# Mutating a nanobody against a HicB family antitoxin

The target was a bacterial HicB family antitoxin from a type II toxin-antitoxin system, possibly a single domain of the protein.

Target sequence: METLLQVDIEELENGEYLVTSHDLADLIAQGRTVAEALEIAADLARKLYESYKDRELPVPPIFTQSKPLKKASIPVNIP

Starting nanobody sequence: QVQLVESGGGLVQPGGSLRLSCAASGFTLSNYNVAWFRQAPGKEREGVSWLMNSGSYTTYVDSVKDRFTISRHNANNTVYLQMNMLKPEDTAIYYCAATRGSYLTRLDDFYAYWGQGTQVTVSS

Predicted structure:
Amino acid sequence: METLLQVDIEELENGEYLVTSHDLADLIAQGRTVAEALEIAADLARKLYESYKDRELPVPPIFTQSKPLKKASIPVNIP
Amino acid sequence: QVQLVESGGGLVQPGGSLRLSCAASGFTLSNYNVAWFRQAPGKEREGVSWLMNSGSYTTYVDSVKDRFTISRHNANNTVYLQMNMLKPEDTAIYYCAATRGSYLTRLDDFYAYWGQGTQVTVSS
């Protein structure tokens, strides 16, 4: 199942990007570009899901929802 | 050879302050995300404060916000937790933990290195 995680993105003083989410308080990711930070955030979200399941913790509601995605913006890193 | 050693715990009255230290040996702590966790008797271990390896981001569990401050001193390879306005509910064993990575998480199973803990008791 694919789910949509709402995130907040902040540029840090060192020029990197921080990704957090109100849907998933345990998720904090950082990358050198927005694209990298989002990739890391998605990887962390999957690992958090597995950890909640393995520890028999309450699984955050975002993991049980499915919404269609009609439009999106993709960050692209141009060399 | 990698070790984290906590110190600075003790008995303090409500409203008091303590400064916990987490000294690292066998590795450079500034390359790691560092967190403080605590466990009170009969309760599950909970996260308290987190510091990203870059130093650019810190966060706290809501119950200690504005009372606790996490910081790092690279010259002595040590992370500190300044605890002010202590309450009886802050009584716990406090653990320092560290992990490498591009992400910081509040879940304790993501941390590779742990200290043995230091006791903090807030009591009249």
């Amino acid at each position: 199942m694919e789910t949509l995680l709402q995130v907040d993105i902040e540029e840090l003083e060192n020029g990197e990007y921080l990704v957090t989410s109100h849907d998933l308080a345990d998720l904090i990711a950082q990358g050198r570009t927005v694209a990298e930070a989002l990739e890391i955030a998605a990887d962390l979200a999957r690992k958090l899901y597995e950890s909640y399941k393995d520890r028999e913790l309450p699984v955050p509601p975002i993991f049980t929802q499915s919404k269609p995605l009609k439009k999106a913006s993709i960050p692209v890193n141009i060399p | 050879q990698v070790q984290l050693v906590e110190s600075g715990g003790g008995l303090v009255q409500p409203g008091g302050s303590l400064r916990l230290s987490c000294a690292a040996s066998g590795f450079t702590l500034s390359n790691y995300n560092v967190a403080w966790f605590r466990q009170a008797p009969g309760k599950e271990r909970e996260g308290v404060s987190w510091l990203m390896n870059s130093g650019s981001y810190t966060t706290y569990v809501d119950s200690v916000k504005d009372r606790f401050t996490i910081s790092r001193h690279n010259a002595n390879n040590t992370v500190y937790l300044q605890m002010n306005m202590l309450k009886p509910e802050d009584t716990a064993i406090y653990y320092c933990a560290a992990t490498r990575g591009s992400y910081l998480t509040r879940l304790d199973d993501f941390y590779a290195y742990w200290g043995q803990g230091t006791q903090v008791t807030v009591s009249s």

The target site combined strand residues, including L18, I28 and Q30, with a loop carrying A25 and D26 and helical residues from I40 to R55. The nanobody engaged it through CDR2 and CDR3. Numbering runs sequentially along each chain rather than by an antibody scheme, and mutated residues always belong to the nanobody.

All structures and binding effects here were computed and would need experiments to confirm them. The starting design served as the first lead.

## Trial 1: M52->H, S102->Y

M52 in CDR2 lay against target Q30, while S102 in CDR3 made a backbone hydrogen bond with Q30 and touched target I40. Predicted binding was reduced. No reliable pose emerged, possibly because the two rings crowded Q30.

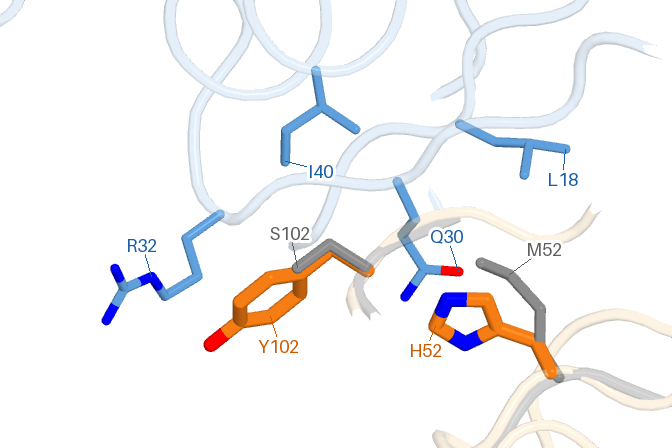
M52->H and S102->Y near target Q30 and I40, with old side chains gray, new ones orange and target residues blue. The close-ups each come from a single predicted structure, whose polar contacts are dashed; the text counts only contacts that most of the models share.

## Trial 2: L104->H, T105->R

In CDR3, L104 rested on target I28 and paired with its backbone, and T105 grazed target D26, L44 and L48. The variant underperformed in silico and could not be placed confidently. Polar histidine and charged arginine probably suited these largely hydrophobic surroundings poorly.

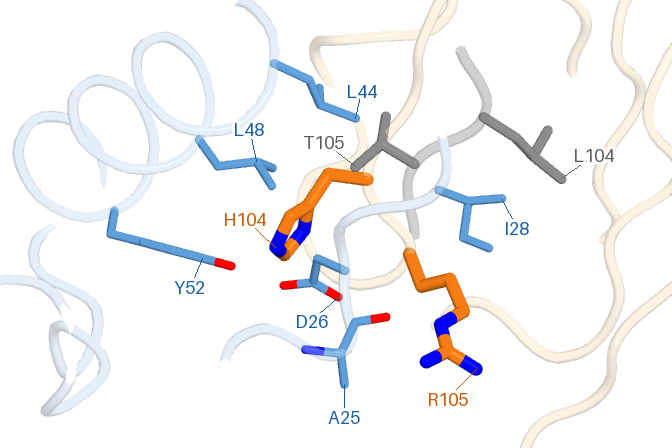
L104->H and T105->R, laid onto the earlier pose, near target D26, I28, L44 and L48.

## Trial 3: Y57->I, L104->T

Y57 in CDR2 covered target L18 and I28, and L104 also contacted I28. These mutations were expected to hurt. The pose became uncertain, perhaps because both smaller side chains left the hydrophobic strand surface less covered.

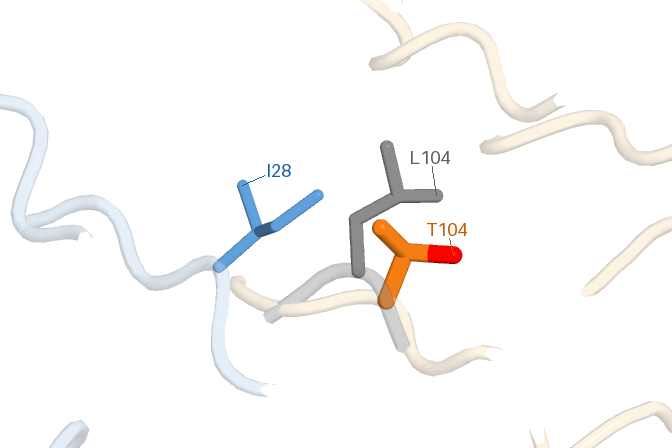
L104->T beside target I28.

## Trial 4: S56->R, Y57->L, D109->S

S56 touched target L12 and Y57 lay over L18 and I28, while D109 hydrogen-bonded to target S51 and formed a salt bridge with R55. The combination was computed to be unfavorable, with no dependable pose. Losing the ring at 57 again may have mattered, though the charge changes could also have contributed.

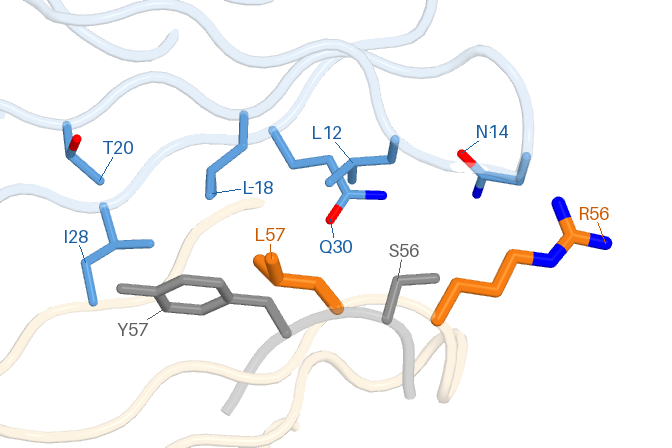
S56->R and Y57->L near target L12, L18 and I28.

## Trial 5: S54->T, S102->N

S54 in CDR2 only brushed target N14 and Q30, and S102 contacted Q30 and I40. Predicted binding was essentially unchanged, and neither mutation was kept. T54 hydrogen-bonded to Q30 and N102 retained the serine's contacts, but S56 lost target L12, possibly offsetting the gain.

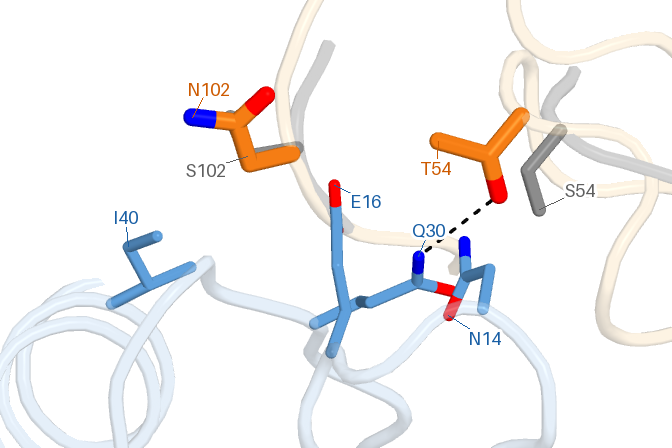
S54->T and S102->N near target N14, Q30 and I40.

## Trial 6: M52->W, S56->D, T105->V

M52 contacted target Q30, S56 met L12, and T105 sat at the edge of D26, L44 and L48. This variant was expected to be a weaker binder. Its placement was unreliable, and either tryptophan's bulk or a charge beside hydrophobic L12 could have been responsible.

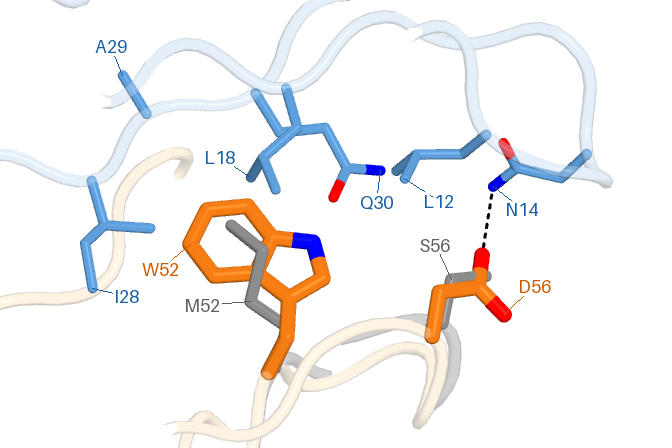
M52->W and S56->D near target L12 and Q30.

## Trial 7: S56->G, S102->N, D109->N

The original residues touched target L12 (S56), Q30 and I40 (S102), and S51 and R55 (D109). Predicted binding improved, and this variant became the current lead.

G56 had no stable contact, N102 preserved the existing ones, and S54 gained a backbone hydrogen bond to target Q30. N109 gave up the salt bridge but hydrogen-bonded to both S51 and R55, so a neutral amide appeared sufficient there. Glycine may have let CDR2 settle closer to Q30, although no mutation was tested alone.

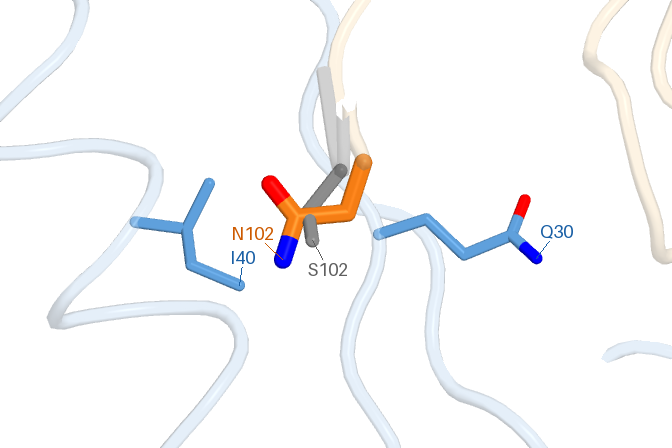
S102->N beside target Q30 and I40.

## Trial 8: N102->S, T105->V

In the current lead, N102 contacted target Q30 and I40, and T105 hydrogen-bonded to the backbone of target D26. The pair was computed to be unfavorable. S102 kept the same contacts and R106 gained one with target I28, but V105 only grazed L44 and L48. Valine has threonine's branched shape without its hydroxyl, so it may have occupied the space without repaying it with a bond.

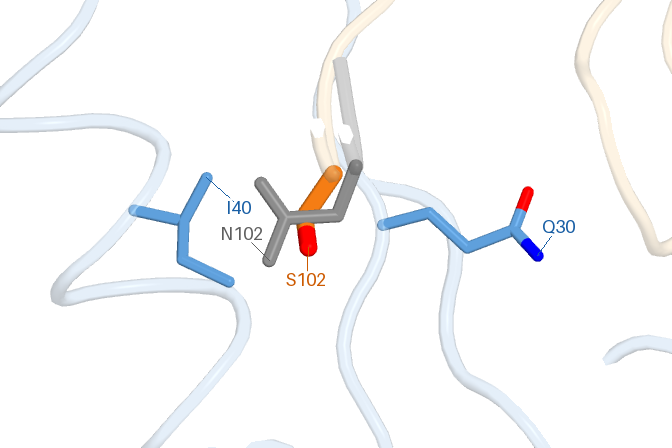
N102->S beside target Q30 and I40.

## Trial 9: T59->L, Y103->V

T59 in CDR2 scarcely reached target I28, whereas Y103 in CDR3 spanned target A29, I40 and L44. Predicted binding fell. L59 now packed against I28, and R106 and F110 picked up target A25 and L44, but V103 retained only L44. The gains apparently could not replace a ring bridging strand and helix.

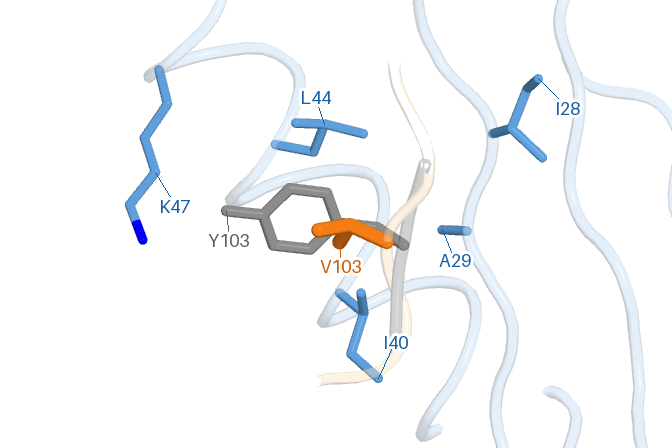
Y103->V near target A29, I40 and L44.

## Trial 10: L104->I, T105->A

L104 held target I28 through backbone and side chain, and T105 bonded to the D26 backbone. The variant outperformed the current lead in silico and replaced it.

I104 kept both I28 interactions, while A105 lost the hydrogen bond and made only glancing contacts. However, R106 gained hydrogen bonds to the backbones of target A25 and D26. A smaller residue at 105 may have let its neighbor approach that loop, though I104 could share the credit.

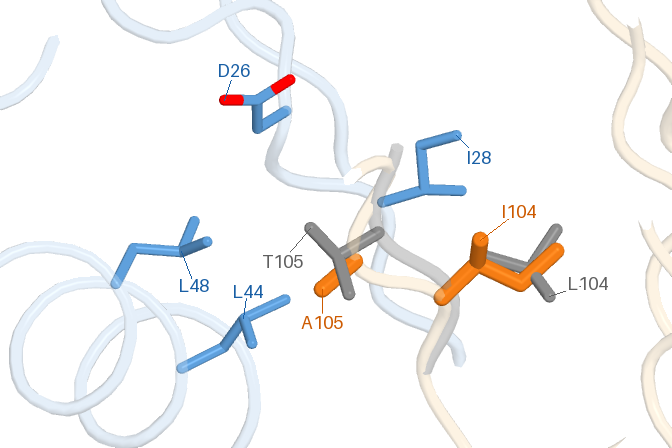
L104->I and T105->A near target D26, I28, L44 and L48.

## Trial 11: Y57->D, A105->K, L107->H

Y57 covered target L18 and I28, A105 skimmed D26, L44 and L48, and L107 nestled against D26, L48 and Y52. Predicted binding was sharply reduced, and no credible pose remained. All three mutations put charged or polar groups against mostly hydrophobic surfaces, where shedding water was probably costly.

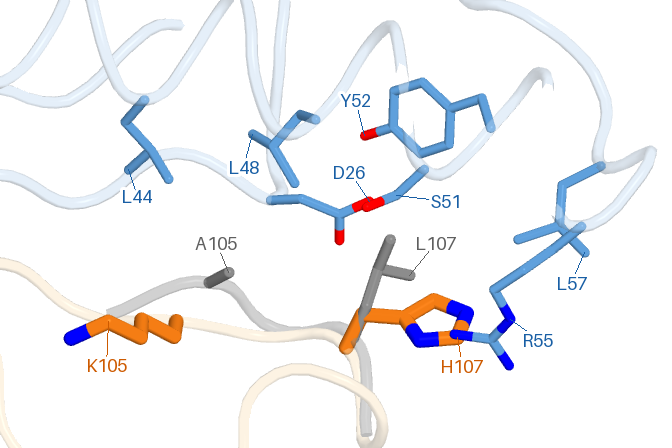
A105->K and L107->H, laid onto the earlier pose, near target D26, L44, L48 and Y52.

## Trial 12: N102->S, I104->L, Y111->W

N102 contacted target Q30 and I40, I104 held I28, and Y111 in CDR3 had no consistent target contact. The variant performed about the same in silico and was not adopted. Both backbone pairings survived, S102 lost I40, W111 stayed clear of the target, and S54 traded a hydrogen bond to Q30 for one to N14. Backbone bonding may explain why these conservative swaps were tolerated.

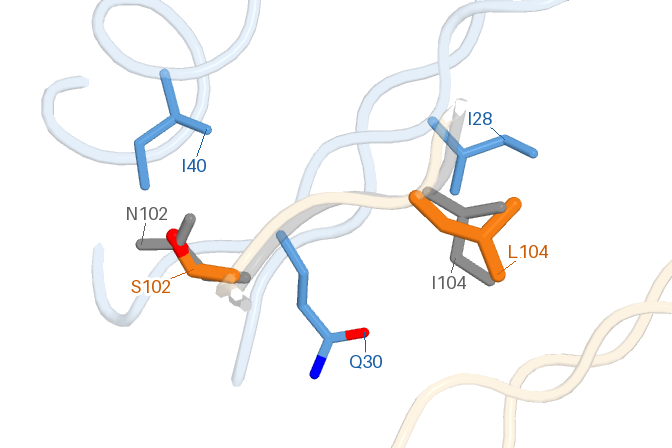
N102->S and I104->L near target I28, Q30 and I40.

## Trial 13: R106->Y, D108->T

R106 bonded to the backbones of target A25 and D26 and leaned on D26 and I28, while D108 formed a salt bridge with target R55. The changes were expected to hurt. Y106 merely rested on D26, T108 made a neutral hydrogen bond to R55, and L107 and F110 lost some packing. Weakening both polar anchors likely loosened CDR3.

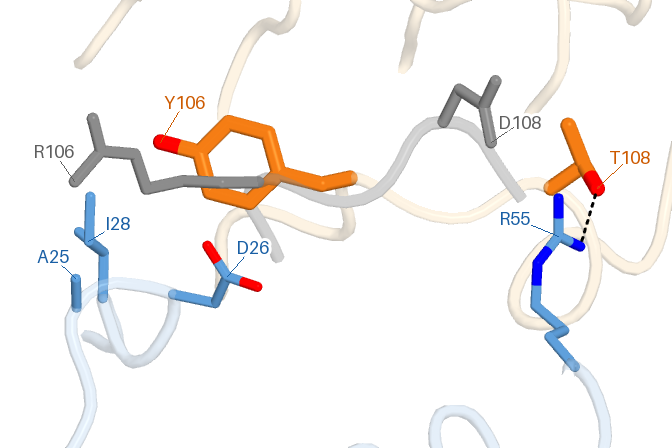
R106->Y and D108->T near target A25, D26, I28 and R55.

## Trial 14: A105->M, R106->F

A105 lightly touched target D26, L44 and L48, next to the bonds from R106 to A25 and D26. The result was expected to be a much weaker binder and had no trustworthy pose. Methionine may have been too large, and phenylalanine could not supply arginine's side-chain hydrogen bonds.

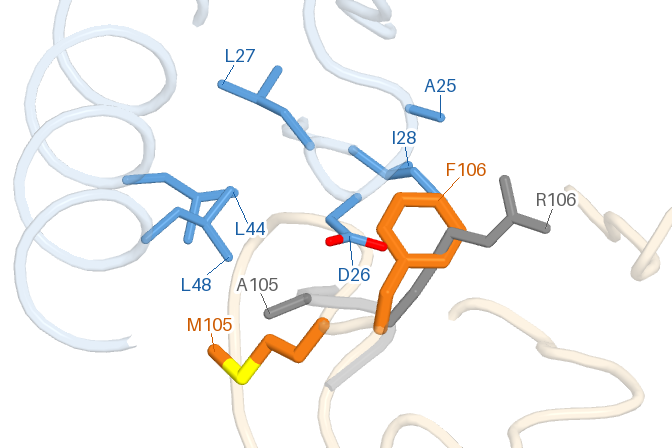
A105->M and R106->F, laid onto the earlier pose, near target A25, D26, L44 and L48.

## Trial 15: Y57->H, D108->L, N109->F

Y57 lay on target L18 and I28, D108 paired with R55, and N109 hydrogen-bonded to S51 and R55. This set was computed to be strongly unfavorable. H57 kept both contacts and T59 gained I28, but L108 lost the target and F109 only packed against R55. Stripping R55 of its polar partners was the likeliest cause.

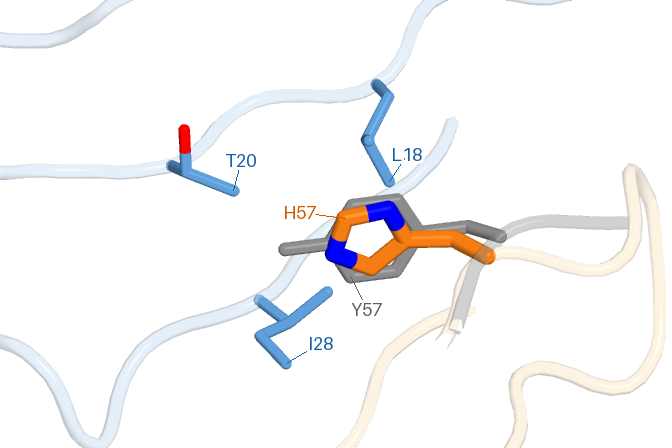
Y57->H near target L18 and I28.

## Trial 16: R106->G, F110->Y

R106 gripped the target's A25 and D26 loop, and F110 in CDR3 sat among target L44, K47, L48 and S51. The variant underperformed badly in silico, leaving its pose unresolved. Glycine removed the arginine side chain, and tyrosine's hydroxyl may have fitted poorly against the helix.

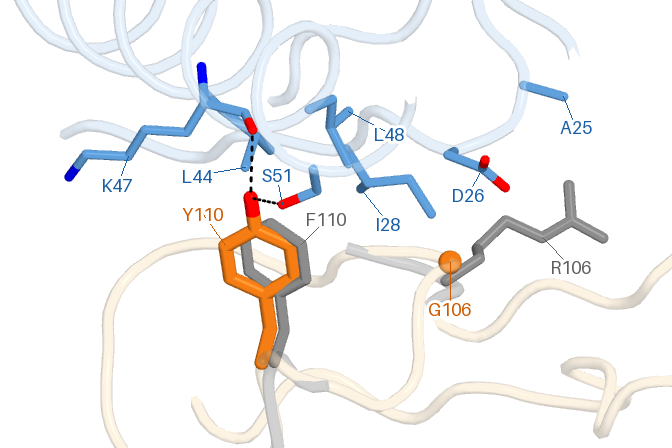
R106->G and F110->Y near target A25, D26, L44, K47, L48 and S51.

## Trial 17: G55->V, F110->S

G55 in CDR2 brushed target L12, N14 and Q30, while F110 covered the helix from L44 to S51. Predicted binding dropped steeply, with no convincing pose. Serine probably left the helix face uncovered, and valine may have strained the CDR2 turn.

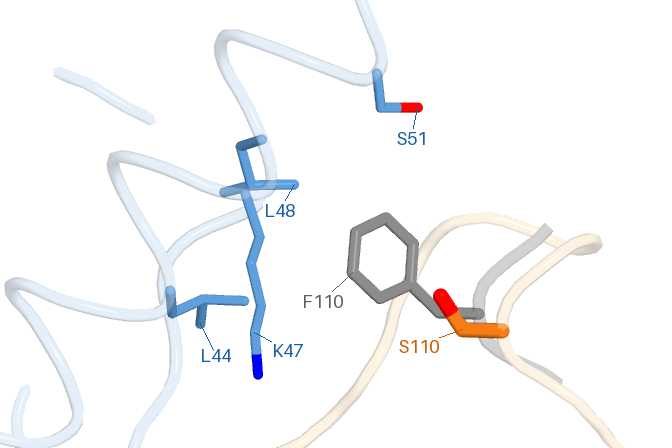
F110->S near target L44, K47, L48 and S51.

## Trial 18: S54->D, A105->P

S54 hydrogen-bonded to target Q30 through backbone and side chain, and A105 grazed D26, L44 and L48. These mutations were expected to hurt greatly, and the pose was indeterminate. Aspartate may have been repelled by nearby target E16, while proline could have distorted the backbone between I104 and R106.

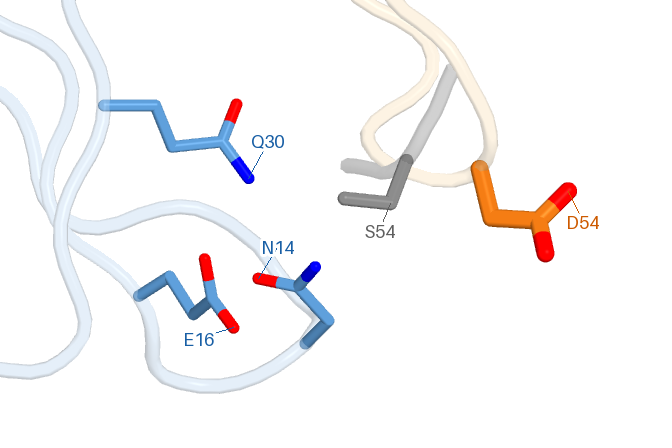
S54->D near target N14, E16 and Q30.

## Trial 19: T99->S, Y111->W

Neither T99 nor Y111, both in CDR3, contacted the target consistently. The pair was computed to be favorable and was carried forward. S99 and W111 also lacked stable contacts, so the interface did not explain the gain. An effect on loop shape was possible, but W111 had brought no net gain with different partners in trial 12.

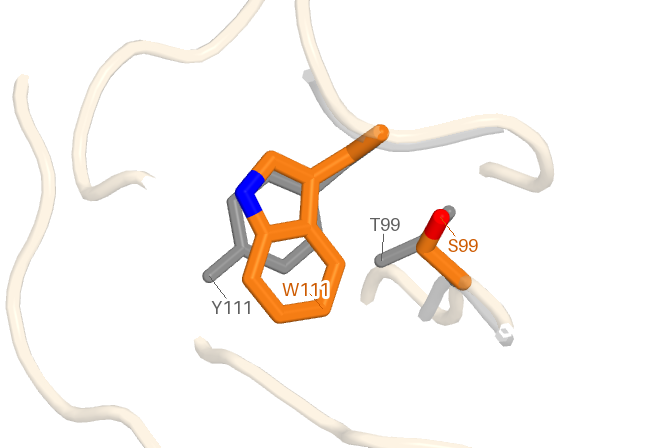
T99->S and Y111->W, with no target residue close enough to be drawn.

## The final design

The trial 19 variant was the best overall, carrying S56->G, T99->S, S102->N, L104->I, T105->A, D109->N and Y111->W. Its modelled interface was confident, and it was expected to be a much stronger binder than the start.

Final nanobody sequence: QVQLVESGGGLVQPGGSLRLSCAASGFTLSNYNVAWFRQAPGKEREGVSWLMNSGGYTTYVDSVKDRFTISRHNANNTVYLQMNMLKPEDTAIYYCAASRGNYIARLDNFWAYWGQGTQVTVSS

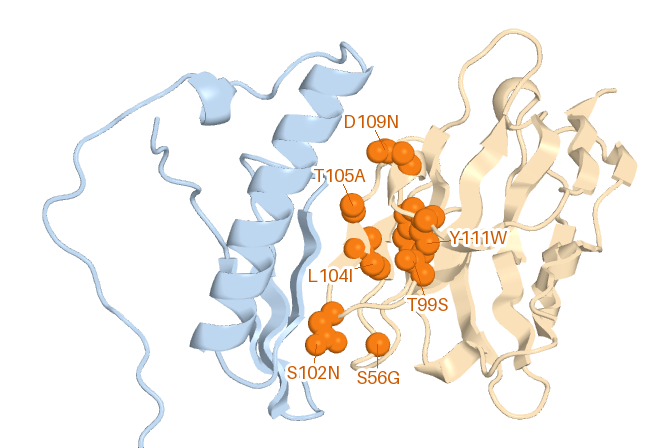
The final complex, with the target pale blue, the nanobody pale orange and side chains that differ from the start as orange spheres.

## What this target wants from a binder

The predictions favored backbone pairing from binder positions 102 and 104 to target Q30 and I28, with serine or asparagine at 102 and leucine or isoleucine at 104. They also favored hydrophobic cover around that pairing: binder Y57 on target L18 and I28, Y103 on I40 and L44, L107 on L48 and Y52, and F110 on K47, L48 and S51.

Polar anchors completed the preferred interface. Binder S54 bonded to target Q30 alongside the packing of M52, R106 held the A25 and D26 backbone, and D108 and N109 engaged R55. Small residues suited binder positions 56 and 105.

The predictions disfavored bulk at 52 or 105, charges against the hydrophobic patches, loss of the aromatic rings, and hydrophobic replacements for the polar anchors. Because every trial combined mutations, these single-position preferences remained inferences.